Side-chain edits in a minibinder against a putative bacteriophage protein

The target is a putative bacteriophage protein from Morganellaceae, possibly a single domain of it. The site considered here is mostly helical, spans K82 to W127, and mixes charged, polar and aromatic side chains.

Target sequence: MSIAQDEFLLSAENILKNSTGEVCIRNSISRAYYNIYHSVTSVVKRVPEVDKNGNRLNLGVHARLIRYLEGDAYIDLSLDKKLLHKLAYSMKWTKSEREDADYHLARNIQKLKATQIIKEAERVNAWVAVLQNEQKGNKKTGS

The binder is a helical minibinder of 78 residues, which at the outset has no reliably modelled position on the target.

Starting sequence: QKKIRLKDFLEDLFYDYEDLRKKLAKIFEKKYGISERDFRFFLYYFQLYIDDDDEKEYTEEEAFEIIIKMIKKVIKAQ

A model of the two together, with the target as the first chain:
Amino acid sequence: MSIAQDEFLLSAENILKNSTGEVCIRNSISRAYYNIYHSVTSVVKRVPEVDKNGNRLNLGVHARLIRYLEGDAYIDLSLDKKLLHKLAYSMKWTKSEREDADYHLARNIQKLKATQIIKEAERVNAWVAVLQNEQKGNKKTGS
Amino acid sequence: QKKIRLKDFLEDLFYDYEDLRKKLAKIFEKKYGISERDFRFFLYYFQLYIDDDDEKEYTEEEAFEIIIKMIKKVIKAQ
Repeated sequence: MSIAQDEFLLSAENILKNSTGEVCIRNSISRAYYNIYHSVTSVVKRVPEVDKNGNRLNLGVHARLIRYLEGDAYIDLSLDKKLLHKLAYSMKWTKSEREDADYHLARNIQKLKATQIIKEAERVNAWVAVLQNEQKGNKKTGS
Repeated sequence: QKKIRLKDFLEDLFYDYEDLRKKLAKIFEKKYGISERDFRFFLYYFQLYIDDDDEKEYTEEEAFEIIIKMIKKVIKAQ
């Protein structure tokens, strides 16, 4: 895990512990999501801009990463399919909660939601560590 | 016939069985008035409180019945 990834998660945890209201909870959620995103991109460094048929994907980079994790990333990267699918769903639902926290929810974001997303960032970091070890093993065989 | 720990079933339902989870969420919304998002948070919430050392295994039907009972306790019921 890079220093930047650790900073996002530590920041989220510190903000939540020192919560002064709904703004702090929203900031905690956003920082935990960015930990998740950066942790995933440490394993998936290139995100396709076109589908299998050559059609350009009209999606932002986060959505294209999710689609890739749901699809052919396991083939292209020679990584565990089930873990990549878990990463895809983790990004999908936490991205949705970040969007609600930043733009759509009134003041009623509960500390429980922030706690769940911080916990998910911890799970993602653990799954990424497994995938990073798998990547090291693939390099040792010299494909 | 297949048995699974409740924690593993909740994890599979949350991450891997999207179609089943969505169908169940619609049933719960119609019957009990909880949204798909709240249903998802209940599944996550229950994962946090199930003992990691609990080795009891259940069929999928038994696990589902336990989850229904847990959700009913949380959403009811005045």

All structures and effects on binding described here come from computation, not experiment. Edits always refer to the binder, and each mutant is made from, and compared with, the best design so far.

The first mutant combines Y15->R in helix 1, R21->E in helix 2 and Y45->S in helix 3, and is predicted to bind worse. It gives up two aromatic rings and reverses a charge, but neither it nor the start docks convincingly, so contacts cannot explain the difference.

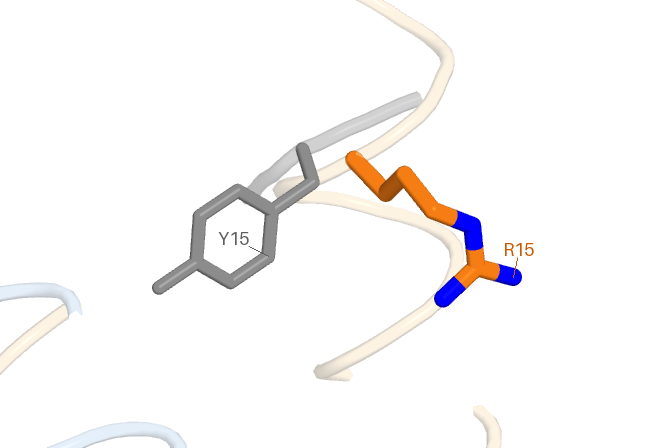
Y15->R, with the old binder superposed on the new pose and no target residue near enough to draw; close-ups show old side chains in gray, new ones in orange and target residues in blue. Dashes in these pictures mark polar contacts in a single prediction; a bond that most other predictions lack is treated as absent in the text.

Pairing Y15->W with the helix 3 edits R37->I, Y45->F and L48->D is predicted to be deleterious. Three positions become greasier and one turns acidic, without a dependable pose emerging.

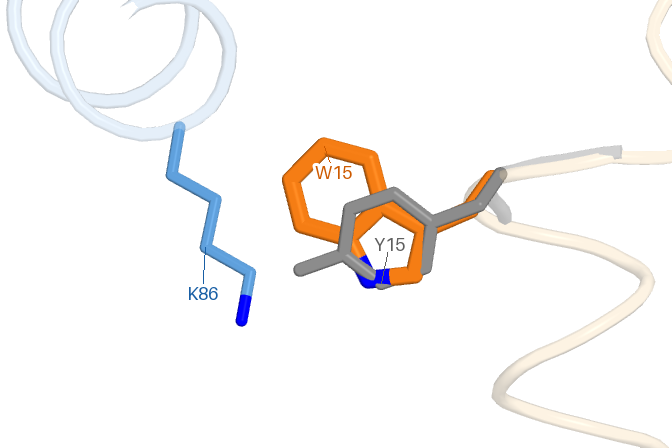
Y15->W and target K86, with the old binder superposed on the new pose.

With Y15->W, R21->F, R40->E and F41->M, the modelled interaction gets weaker. Two arginines give way to a ring and an acid, and the placement remains too uncertain to say which edit matters.

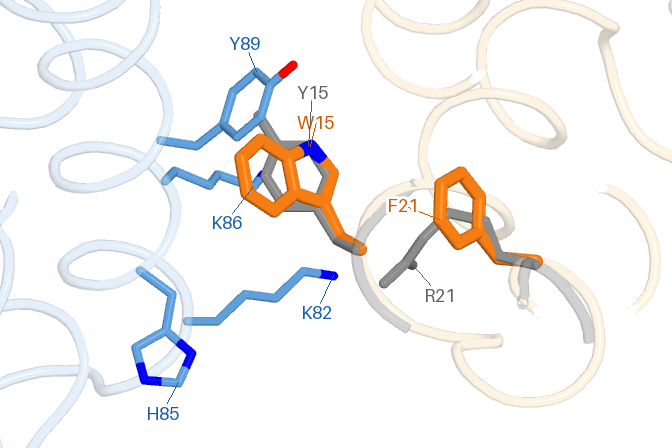
Y15->W and R21->F with target K82, H85, K86 and Y89, the old binder superposed.

E11->Y, R21->Q and F41->L, one in each of the first three helices, are together expected to reduce affinity. They remove two charges and shrink a hydrophobic side chain, leaving the binding mode unresolved.

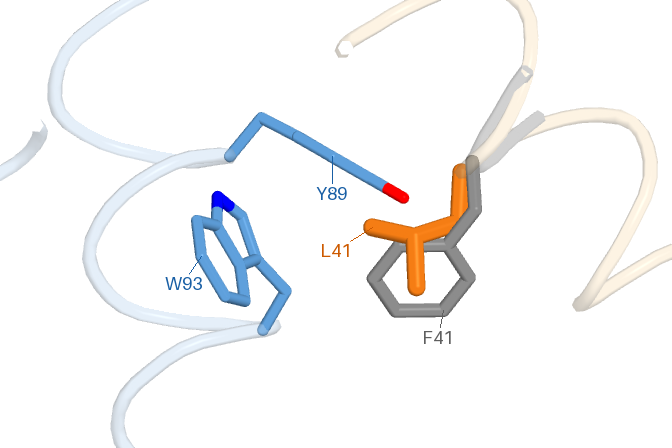
F41->L with target Y89 and W93, the old binder superposed.

The mutant carrying Y15->K, R37->Q and Y45->R is predicted to bind worse. Long cationic side chains replace both tyrosines, and no trustworthy contacts appear.

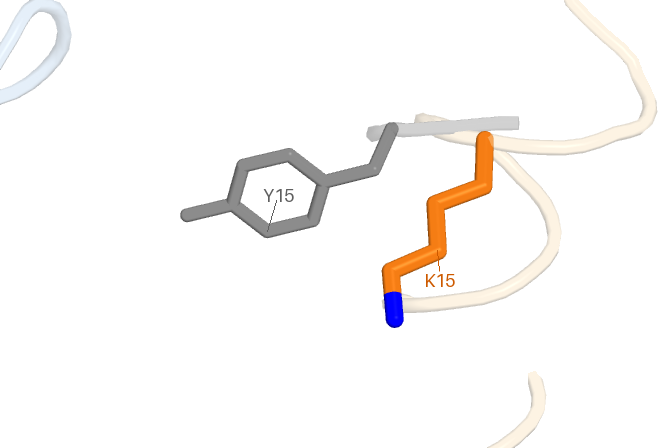
Y15->K, with the old binder superposed and no target residue within drawing range.

Y15->W, D16->Q and E18->V, around the junction of helices 1 and 2, are jointly predicted to be deleterious. Enlarging the ring and removing two nearby acids does not settle the binder on the target.

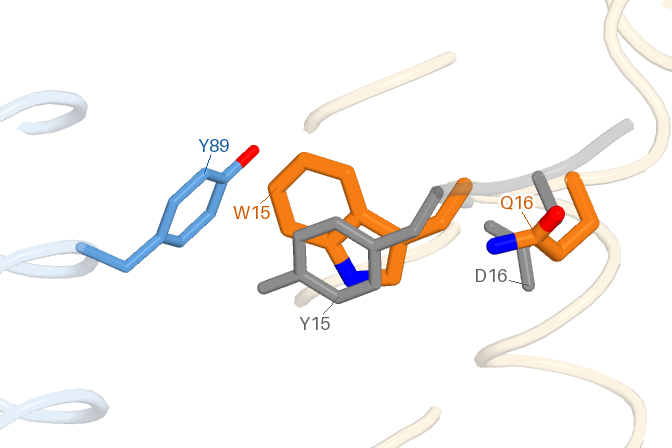
Y15->W and D16->Q with target Y89, the old binder superposed.

E11->D alone weakens the modelled interaction. The side chain keeps its charge and loses one methylene, but without a credible pose the cause is unclear.

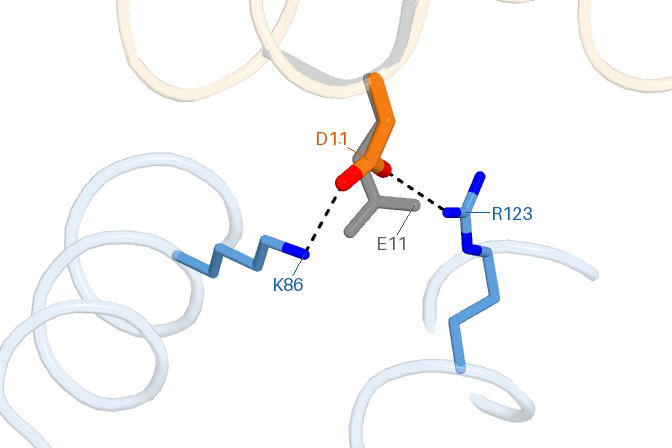
E11->D with target K86 and R123, the old binder superposed.

F14->M, in helix 1, is expected to reduce affinity. A flexible thioether replaces a flat, rigid ring, although no particular lost contact can be identified.

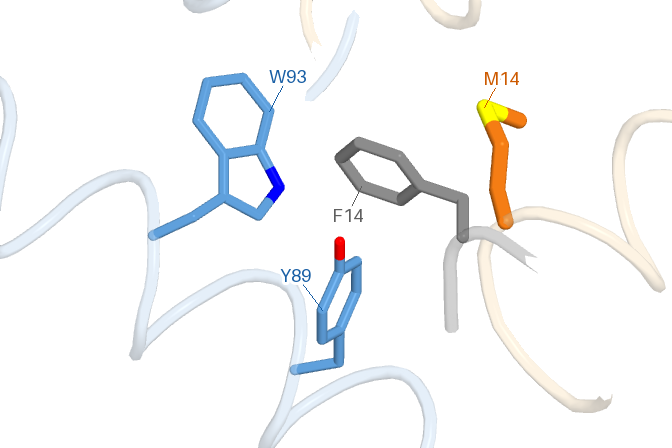
F14->M with target Y89 and W93.

The charge reversal R40->D, in helix 3, is predicted to be deleterious. An acid here gives the binder no better-defined footing than arginine does.

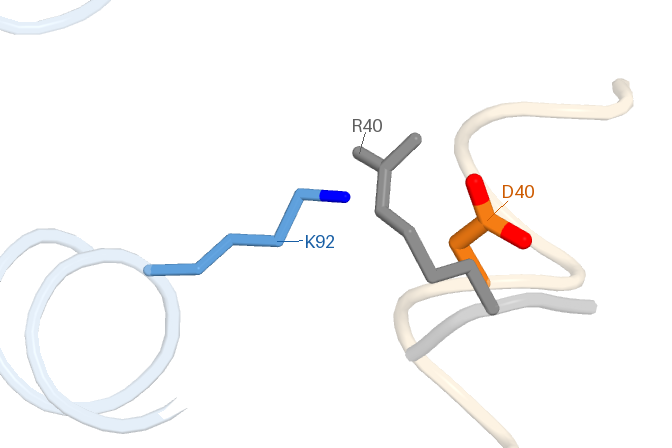
R40->D with target K92, the old binder superposed.

With Y15->S, the binder is predicted to bind worse. This edit isolates position 15 and suggests that a hydroxyl without the ring is not enough, though the pose is still uncertain.

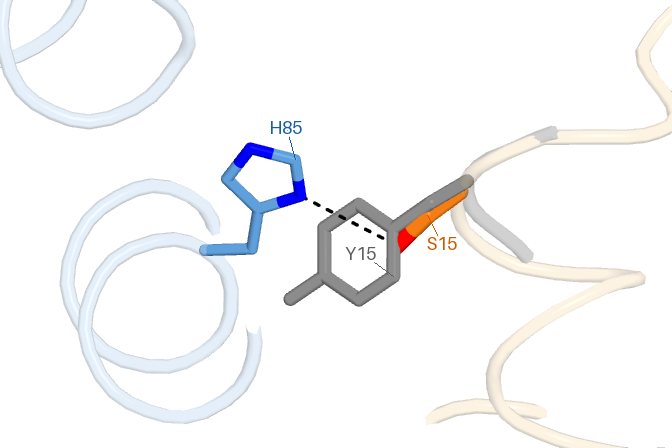
Y15->S with target H85, the old binder superposed.

Y15->D, E18->Q and L48->A together make the modelled interaction weaker. They strip nonpolar bulk from helices 1 and 3, and again yield no interface that can be interpreted.

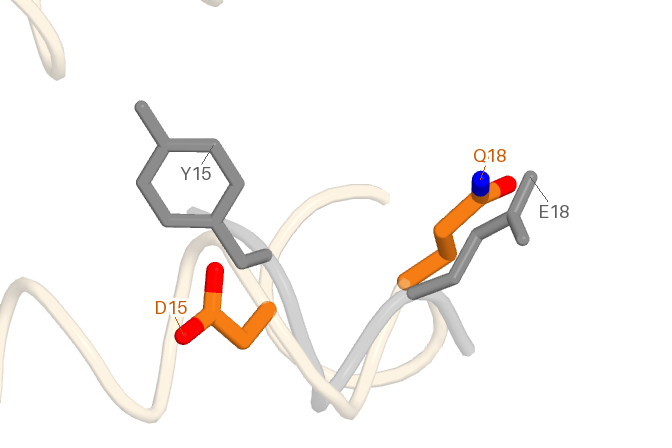
Y15->D and E18->Q, with the old binder superposed and no target residue near enough to show.

Y44->K, in helix 3, is expected to reduce affinity. It trades an aromatic ring for a positive charge, with no reliable contacts on either side of the change. The starting sequence remains the best design so far.

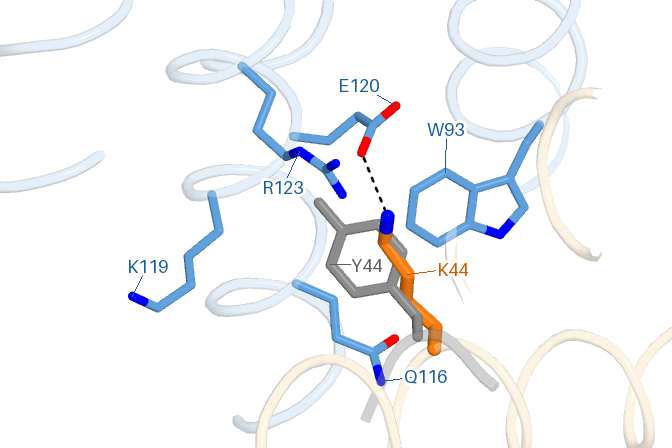
Y44->K with target W93, Q116, K119, E120 and R123.

The mutant with R37->K, R40->I and Q47->M, all in helix 3, is predicted to bind far better. The binder now takes up a well-defined position. Its K37 forms salt bridges with target E97 and D100 and a hydrogen bond to S96, despite lying near the like-charged R107. Binder I40 rests against target W93, while M47 only grazes target R123. Plausibly, lysine suits the acidic patch, and isoleucine offers the tryptophan ring a compact nonpolar surface that arginine, glutamate and aspartate do not. No edit is tested alone, so the credit is shared, and all three are carried forward.

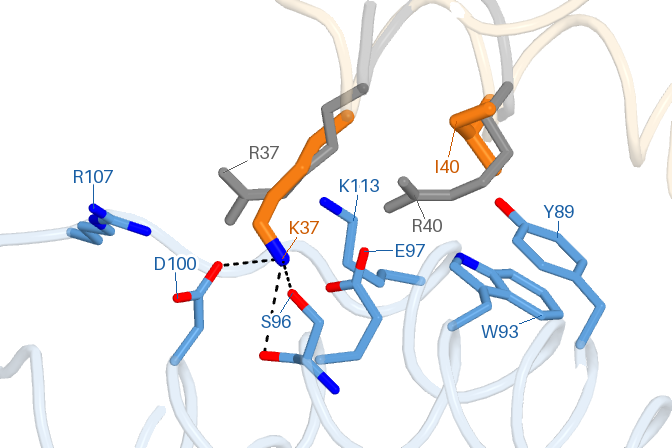
R37->K and R40->I with target residues including W93, S96, E97, D100 and R107.

F14->W, R21->N, K37->F and Y45->F are together predicted to be strongly deleterious, and the defined pose is lost. Before these edits, binder F14 lies against target Y89 and W93, binder R21 both contacts and hydrogen-bonds to Y89, and binder Y45 just brushes target Q116. Phenylalanine at 37 cannot reproduce the lysine's salt bridges or hydrogen bond. Tryptophan may also be too bulky at 14, and asparagine too short at 21. Any of these could contribute, and the edits are discarded.

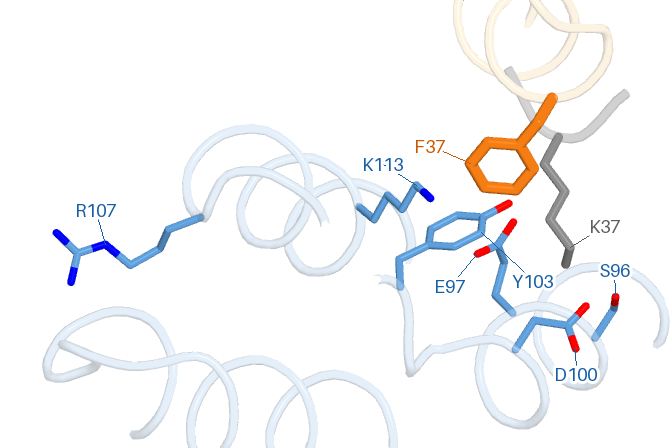
K37->F with target residues including S96, E97, D100 and R107.

D16->L, in helix 1, is expected to enhance affinity. The aspartate makes only glancing contact with target K82 and H85, whereas leucine packs against both and against K86. An acid might seem the natural partner for these residues, but lysine has a long hydrocarbon stem and histidine a flat ring, and leucine probably benefits from covering them. The neighbouring binder Y15 also gains a hydrogen bond to target R123. L16 is retained in the best design so far.

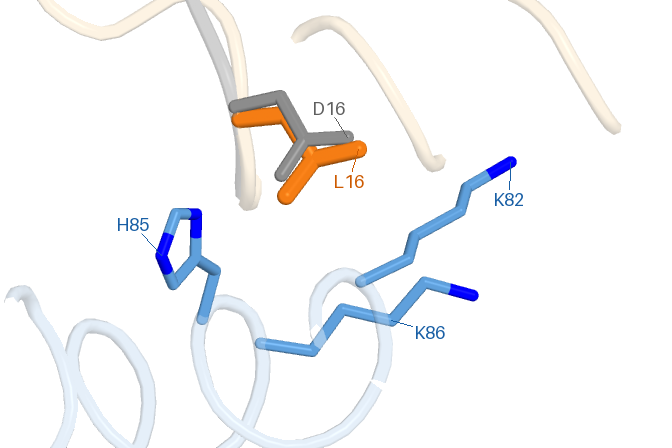
D16->L with target K82, H85 and K86.

With E11->D, Y45->S and the helix 4 edits I67->A and V74->L, the modelled interaction gets stronger. Binder D11 keeps the glutamate's salt bridges to target K86 and R123, though not its packing on K86. Binder S45 makes a hydrogen bond to target Q116, which the tyrosine hardly reached. Positions 67 and 74 have no persistent target contact before or after. Elsewhere, binder Y15 gains packing against target R123, and binder F41 against target K113. Binder E18 loses both a salt bridge with target K92 and an unfavorable approach to target E70, while binder K37 loses its salt bridge with E97.

All four edits are kept, and none can be credited individually. E11->D alone and Y45->S in combination were predicted to be deleterious in the starting background, so either their effects depend on context or the accompanying edits outweigh them.

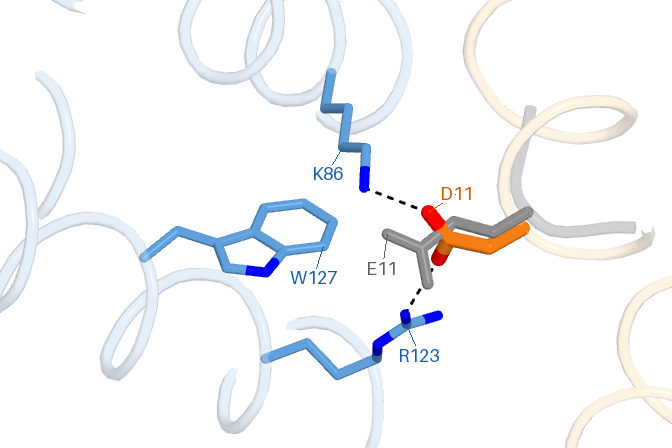
E11->D with target K86, R123 and W127.

This mutant is the best design overall. It carries E11->D, D16->L, R37->K, R40->I, Y45->S, Q47->M, I67->A and V74->L, has a confidently modelled interface, and is predicted to bind far better than the start.

Final sequence: QKKIRLKDFLDDLFYLYEDLRKKLAKIFEKKYGISEKDFIFFLYSFMLYIDDDDEKEYTEEEAFEIAIKMIKKLIKAQ

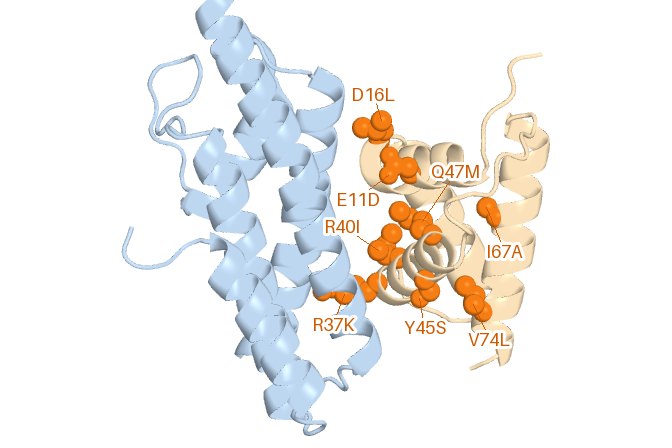
The final complex, with the target in pale blue, the binder in pale orange and side chains that differ from the start as orange spheres.

The predictions favor a binder whose helices 1 and 3 cover the target's exposed aromatic rings with nonpolar side chains. Binder F14 lies on target Y89 and W93, with I40 also on W93 and R21 on Y89. Tyrosine suits binder positions 15 and 44, where it can both pack and hydrogen-bond. Y15 contacts target K86, Y89, S90 and W127 and bonds to E120 and R123, while Y44 contacts W93 and Q116 and bonds to E120. Hydrophobic residues also fit against the target's long polar side chains: L16 at K82, H85 and K86, F41 at L112, K113 and Q116, and L48 at K119.

Around this core, the models favor matched polar partners: acids at binder positions 11 and 12 for target K86, R123 and K82, lysine at 37 for target S96 and D100, and serine at 45 for target Q116. They argue against replacing F14, Y15 or Y44, placing a charge at 40, or keeping aspartate at 16. Removing the positive charge at 37 also appears unfavorable, although that is tested only alongside other edits. Much of this negative evidence comes from designs without a dependable pose, and is correspondingly tentative.